Designing a minibinder against a DoxX-like protein

A lone glutamate sits among the largely hydrophobic helices that form this site on a DoxX-like protein from Mycobacteriales. The binder is a 64-residue minibinder with three helices.

Target sequence: MTVVGKRRGKKVAAVEKVVAGVASKNPTVIAVKTADSVLPRIIGFGIAGTGVAHFVRPELFESITKPAFPENTREWIYANGATETVIGLAIANRPTRLFGLVGLVGYVGFLGSRIASA

Starting binder: VSELLELLEKLATTDDPKKKAKYFIATQAAAVVTVIDDDDDDDDDDVTTILASVAETLIAELLN

A model of the two together, with the target as the first chain:
């Protein structure tokens, strides 16, 4: 059985082992990690793009938004789009990345609470 | 990274609006964990640890 992902433990172990083990096995991985990582930028811009998509094609988001926001769904689509756009851009930008991550956790928690209450 | 990709695949293949909404939200929580796992130069380890823990808890609650 696959062990439940210990994201926190994996992060700590990866940091310690990257210094010693990855250098000997995967120099390409070390280069990616020591340079400004592209992955947070890809993820951040993806989220921002999804946020912008709320304004371009709100009909695509009605089915996923209506369970959490059955009243005024269109207004909530736009509000969520603006939120995701700001959060995504913050994550893509290294100086604001931590702020974006905090915001995304709060946003997801808020949406999750709405889904659970609906 | 693989957890994020699995959630994206489920999001793309699910037709149930309630499950699709759950996968959409879970995908964003998984993105938090993925960014934290990929970034070795962050000196806010206490904050990132809390964020990853909260994100993993949210994924677990949303998916079961």

At the start, binder helix 2 makes most of the contacts, including those to that glutamate, target E84. An acidic loop and helix 3 supply the rest. All structures and outcomes here are computed predictions, and none comes from a laboratory measurement. Each candidate carries substitutions in the template, meaning the best binder so far, and is compared with it.

1. Should I prioritize K22I with D39N when choosing binders to make? Prediction: No particular reason; expected binding is about unchanged. In helix 2, isoleucine rests against target I115 just as lysine does. In the loop, neutral N39 gives up the salt bridge to target R97. Either both changes matter little or they offset each other. The template stays.

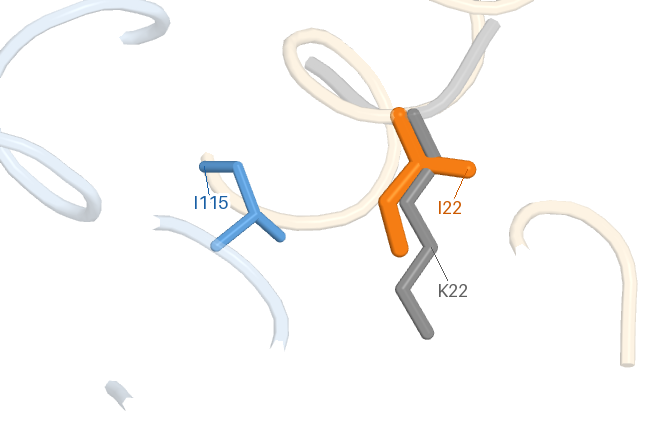
K22I beside target I115, with the old side chain gray, the new one orange and the target's residues blue. Throughout, dashed lines are the polar contacts of just the one model drawn; the discussion ignores those that don't recur across predictions.

2. Is the T34F, L51F candidate a stronger or weaker binder than the template? Prediction: Much weaker, as modelled. Binder T34 in helix 2 meets target I43, while L51 in helix 3 nestles against target L101, V102 and V105. With both phenylalanines, the binder cannot be placed reliably. The rings may be too bulky, though either could be responsible.

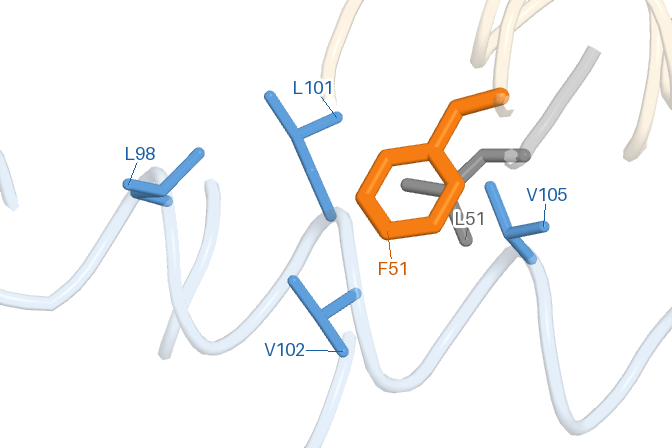
L51F with target L98, L101, V102 and V105.

3. How does V1L with D38N fare against the target, compared with the template? Prediction: It fares better and becomes the template. Binder residue 1 only grazes target L39 in either form. At the end of helix 2, N38 keeps its contact with target L39 but loses a hydrogen bond to target S37. Elsewhere, binder K18, V35 and D41 gain contacts with target I115, I91 and R94 respectively, while binder D40 leaves target K33. The benefit may come from this wider resettling.

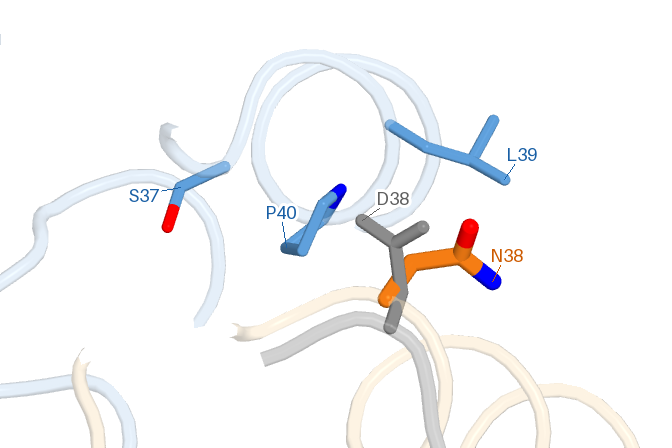
D38N with target S37, L39 and P40.

4. Should I prioritize I25Q with V35R? Prediction: No; expected binding falls sharply. Both positions are in helix 2, where I25 lies against target V108, L111 and I115, and V35 fits among target P40, I43, I91, R97 and L101. The candidate has no dependable bound arrangement. Burying polar groups is probably costly, and the new arginine may also repel target R97.

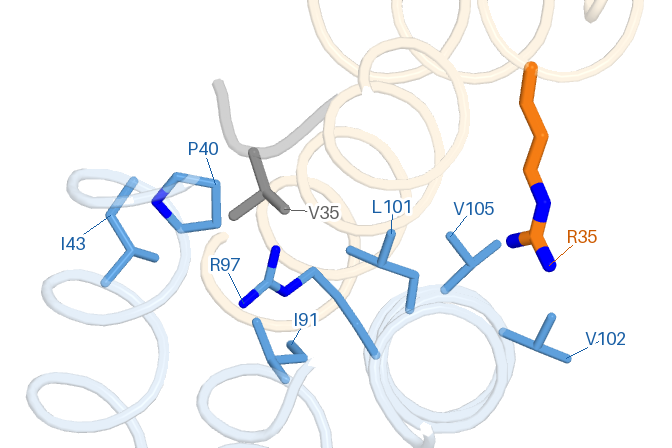
V35R overlaid on the template's pose, with target P40, I43, I91, R97 and L101.

5. Does V35L with L58R make a stronger or weaker binder? Prediction: Much weaker, as computed. Binder V35 is closely surrounded, and L58 in helix 3 covers target V108 and G109. After substitution, the binder's placement is uncertain. Leucine may overfill the space around valine, or arginine may bring charge onto a nonpolar patch.

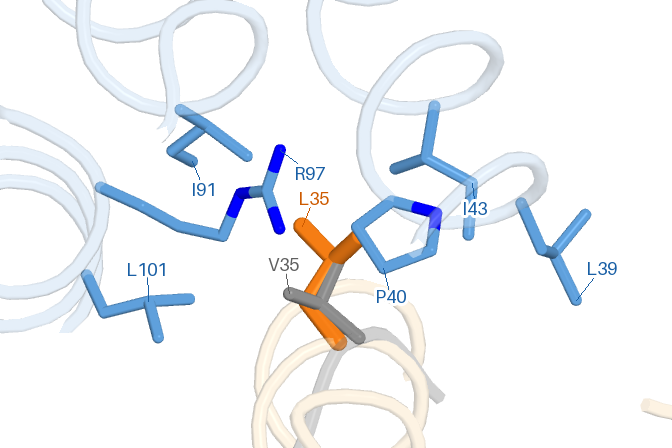
V35L overlaid on the template's pose, with target P40, I43, I91, R97 and L101.

6. How does L1V with F24H compare with the template? Prediction: It fares worse. Binder residue 1 still just brushes target L39. In helix 2, F24 contacts target T50, I64 and E84; histidine keeps I64 and hydrogen-bonds to E84 but loses T50. The smaller, more polar ring may fill this space less well, even though binder Q28 gains a contact with target Y107.

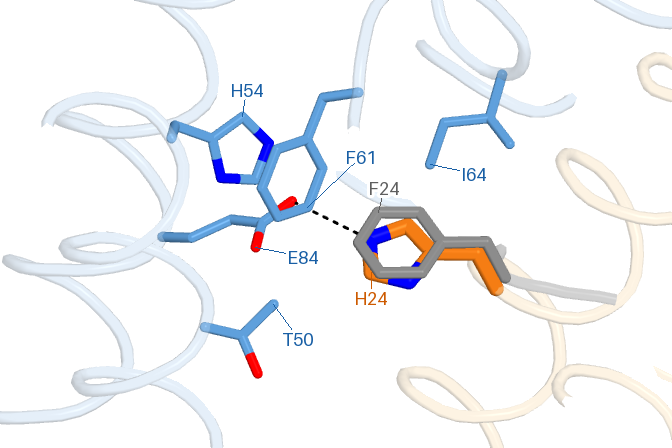
F24H with target T50, H54, F61, I64 and E84.

7. Is V32F with D44I worth prioritizing? Prediction: No; modelled binding drops steeply. V32 in helix 2 sits against target L101, L104 and V105, and D44 in the loop touches target L98. No trustworthy complex emerges for the candidate. Crowding by the new ring is plausible, but the loop change cannot be excluded.

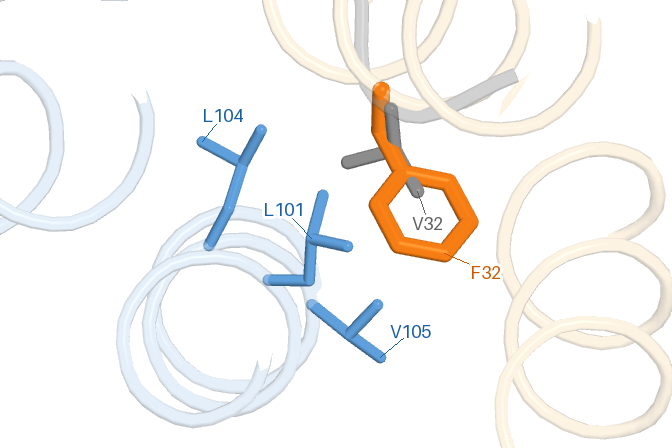
V32F with target L101, L104 and V105.

8. Is the F24Y, D37E candidate stronger or weaker than the template? Prediction: Stronger, as modelled, and both substitutions carry forward. Tyrosine preserves phenylalanine's contacts with target T50, I64 and E84 and adds a hydrogen bond to E84. Binder residue 37, also in helix 2, has no lasting contact in either form, and binder D41 loses its packing against target R94. A ring that both packs and donates a hydrogen bond is the likely explanation, though it is not tested alone.

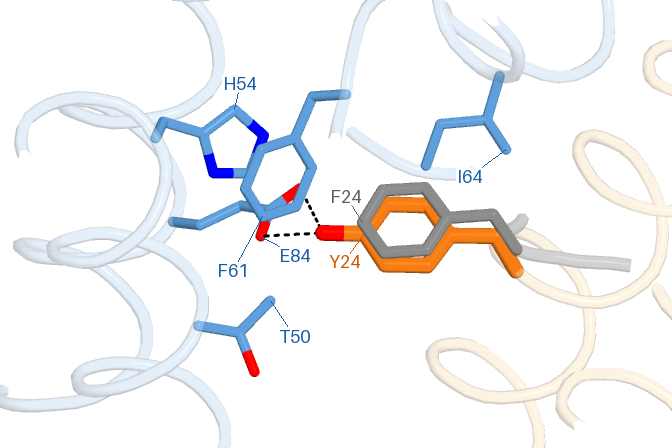
F24Y with target T50, H54, F61, I64 and E84.

9. How does K18I with D40P fare? Prediction: It fares better and is the new template. Binder residue 18, early in helix 2, shifts from target I115 to P67, a reasonable partner for isoleucine. Loop residue 40 trades a salt bridge with target R94 for contact with target K33. Proline may steady the loop, but the two contributions cannot be separated.

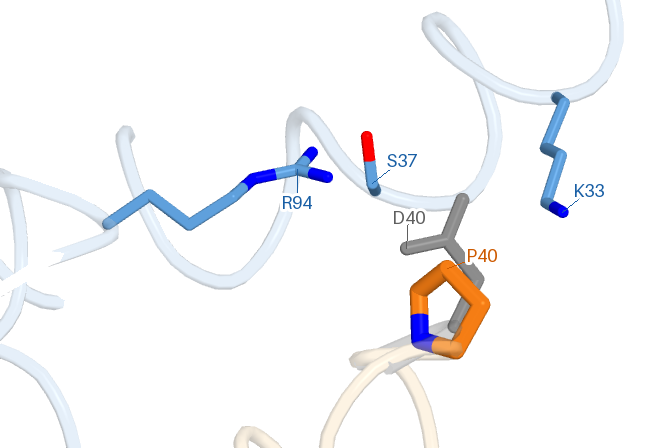
D40P with target K33, S37 and R94.

10. Should I move D41N up the queue? Prediction: No particular reason; computed binding is about the same. Binder D41 lies against target R94 and forms a salt bridge with it, whereas asparagine hardly reaches it. This loop charge pair apparently adds little. The template keeps D41.

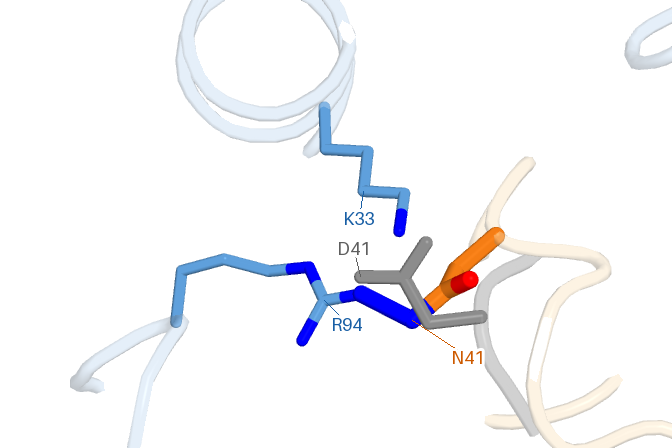
D41N with target K33 and R94.

11. Does L11Y give a stronger or weaker binder? Prediction: Stronger, as computed, and it joins the template. L11 in helix 1 has no consistent target contact, but tyrosine reaches target I64. Binder Y24 also gains contact with target F61. The longer aromatic side chain seems to extend the hydrophobic interface.

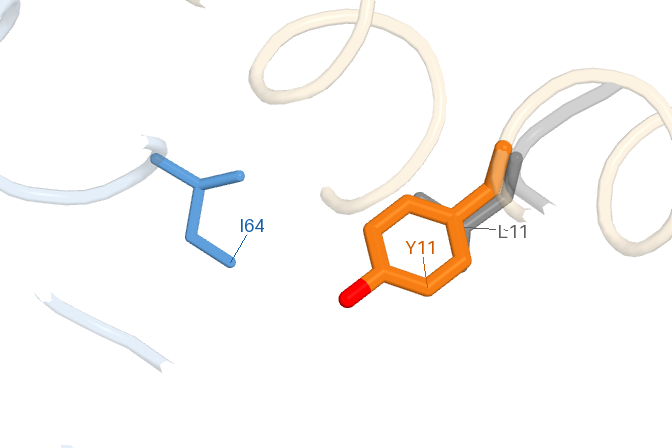
L11Y with target I64.

12. How does Q28D with I36K fare against the target? Prediction: It fares worse. Q28 in helix 2 hydrogen-bonds to target E84. Aspartate retains contact with target L104 but puts a negative charge beside that glutamate, probably causing repulsion. Further along the helix, K36 loses isoleucine's light touch on target L101, which may also contribute. Binder A29 gains target V108, while binder V35 loses target I91.

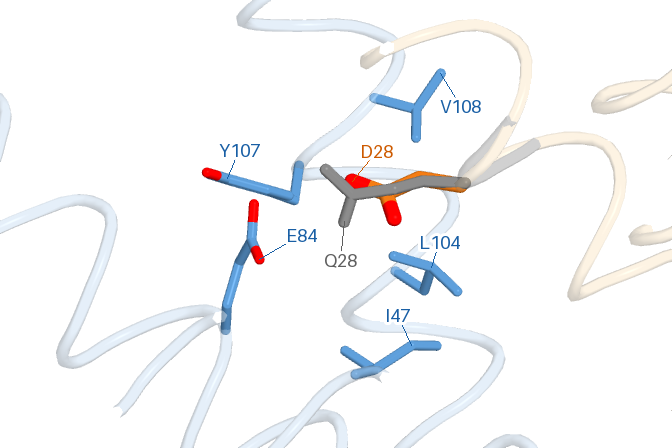
Q28D with target I47, E84, L104, Y107 and V108.

13. Should I prioritize T48I with V54Y? Prediction: No; expected binding falls. In helix 3, residue 48 goes from skimming target L98 to skimming both L98 and L101. Tyrosine meets target V105 just as valine does, so its bulk finds no new partner. Binder N38 gains target P40, but binder V47 loses target L98. These contacts do not clearly explain the decline.

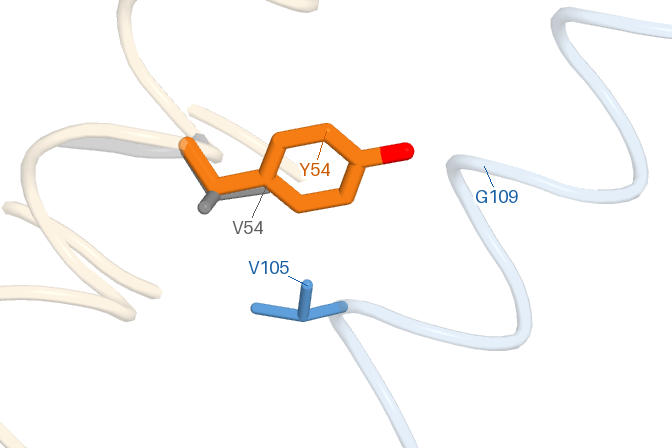
V54Y with target V105 and G109.

14. Is the A31W, T34Y candidate a stronger or weaker binder? Prediction: Much weaker, as modelled. In helix 2, W31 presses against target I43 and I47, which alanine only grazes, while Y34 loosens threonine's hold on target L39 and I43. Binder I18 and A29 gain contacts, but binder L4 loses target I43, and binder Q28 loses both target L104 and its hydrogen bond to E84. The large rings may lever the helix out of position.

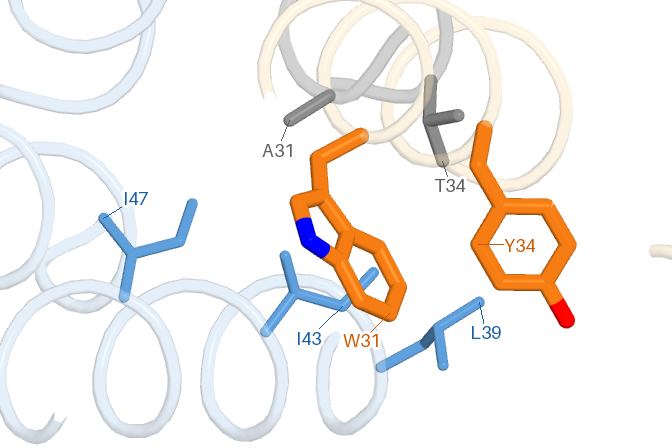
A31W and T34Y with target L39, I43 and I47.

15. How does A29G with D39G compare with the template? Prediction: It fares worse. Binder residue 29 stays in marginal contact with target V108. Loop residue 39 loses its salt bridge to target R97 and merely brushes target D36. Candidate 1 loses the same bridge with no net penalty, so glycine's flexibility, in helix 2 or the loop, may be the greater cost.

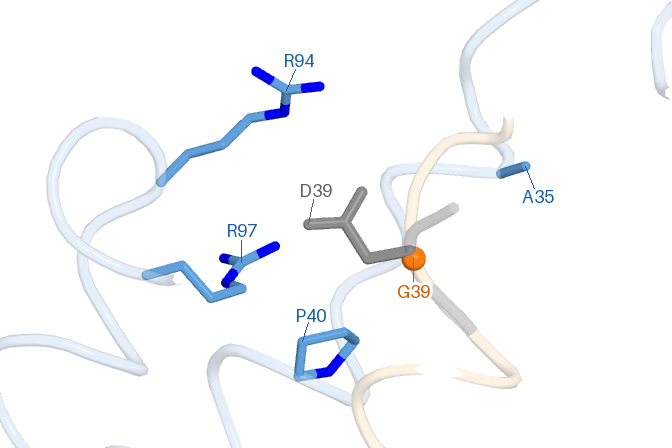
D39G with target A35, P40, R94 and R97.

16. Does V47L deserve priority? Prediction: Not particularly; expected binding is about level. Both side chains at this helix 3 position rest on target L98, suggesting room for an extra carbon but little reward for it. The template keeps V47.

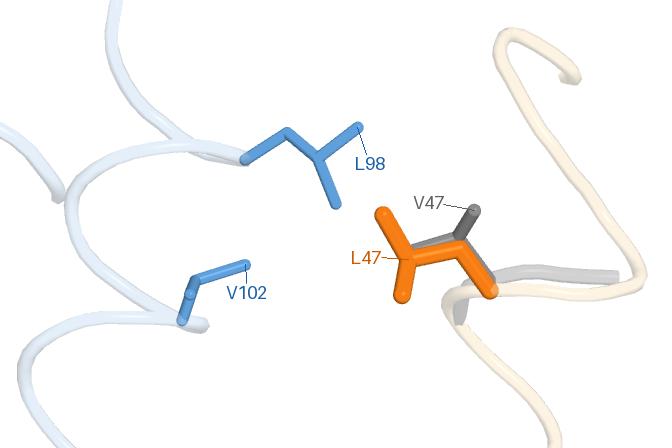
V47L with target L98 and V102.

17. Is D43E with T48K stronger or weaker than the template? Prediction: Stronger, as computed, and both substitutions are kept. Loop residue 43 has no persistent target contact before or after, and residue 48 in helix 3 still only skims target L98. Binder N38 gains target P40 and binder V47 loses target L98. Candidate 13 shows the same exchange with the opposite outcome, so the contacts leave this gain unexplained.

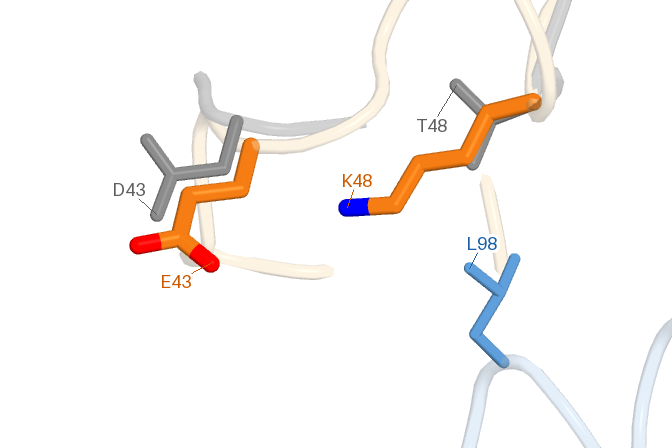
T48K and D43E with target L98.

18. How does E37W with D41W fare? Prediction: It fares far worse. In helix 2, W37 loses glutamate's faint contact with target R7. In the loop, W41 leans on target R94 in place of a salt bridge, and elsewhere binder V32 gains target L101. Since D41N loses that bridge harmlessly, a likelier cause is placing large hydrophobic rings in polar surroundings, or removing two negative charges at once.

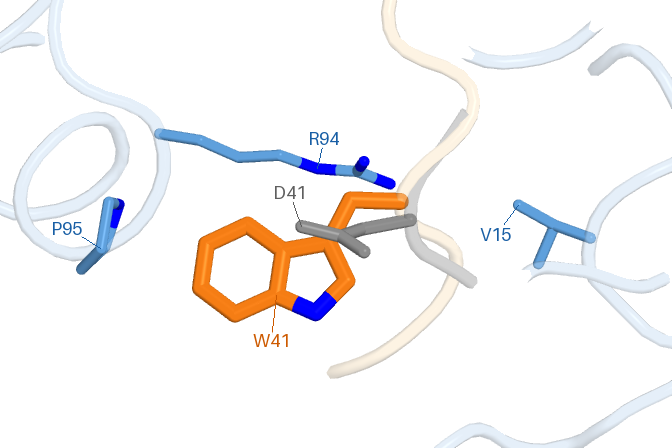
D41W with target V15, R94 and P95, with the template overlaid on the candidate's pose.

Candidate 17 is the best design overall. It carries V1L, L11Y, K18I, F24Y, D37E, D38N, D40P, D43E and T48K. It is predicted to be far better than the starting binder, and its interface is modelled with confidence.

Final binder: LSELLELLEKYATTDDPIKKAKYYIATQAAAVVTVIENDPDDEDDDVKTILASVAETLIAELLN

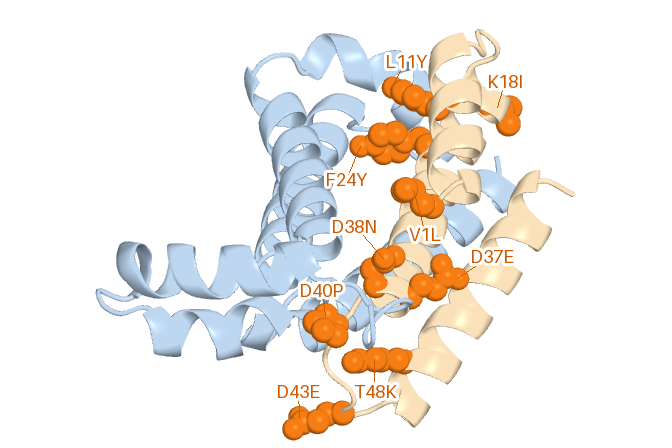
The final complex, with the target pale blue, the binder pale orange and side chains that differ from the start shown as orange spheres.

The predictions favor a binder whose helix 2 carries the interface and offers neutral hydrogen-bond donors to target E84. Binder Y24 and Q28 fill that role, with the tyrosine ring also covering target T50, F61 and I64. Nearby, binder Y11 reaches target I64, the only gain traced to a single substitution, and binder I18 meets target P67.

Along the target's hydrophobic stretch from L101 to I115, the predictions favor modest aliphatic side chains: binder I25, V32 and V35 in helix 2, and L51, V54 and L58 in helix 3. Small residues at binder positions 31 and 34 appear to suit the surface around target I43. The binder's loop accepts proline at 40, while its salt bridges to target R94 and R97 each seem dispensable.

The predictions argue against large rings at the snug helical positions, polar or charged groups in place of the aliphatic contacts, an acid beside target E84, glycines at binder 29 and 39, and tryptophans at binder 37 and 41. These warnings all come from paired substitutions, so the share of each single change remains an inference.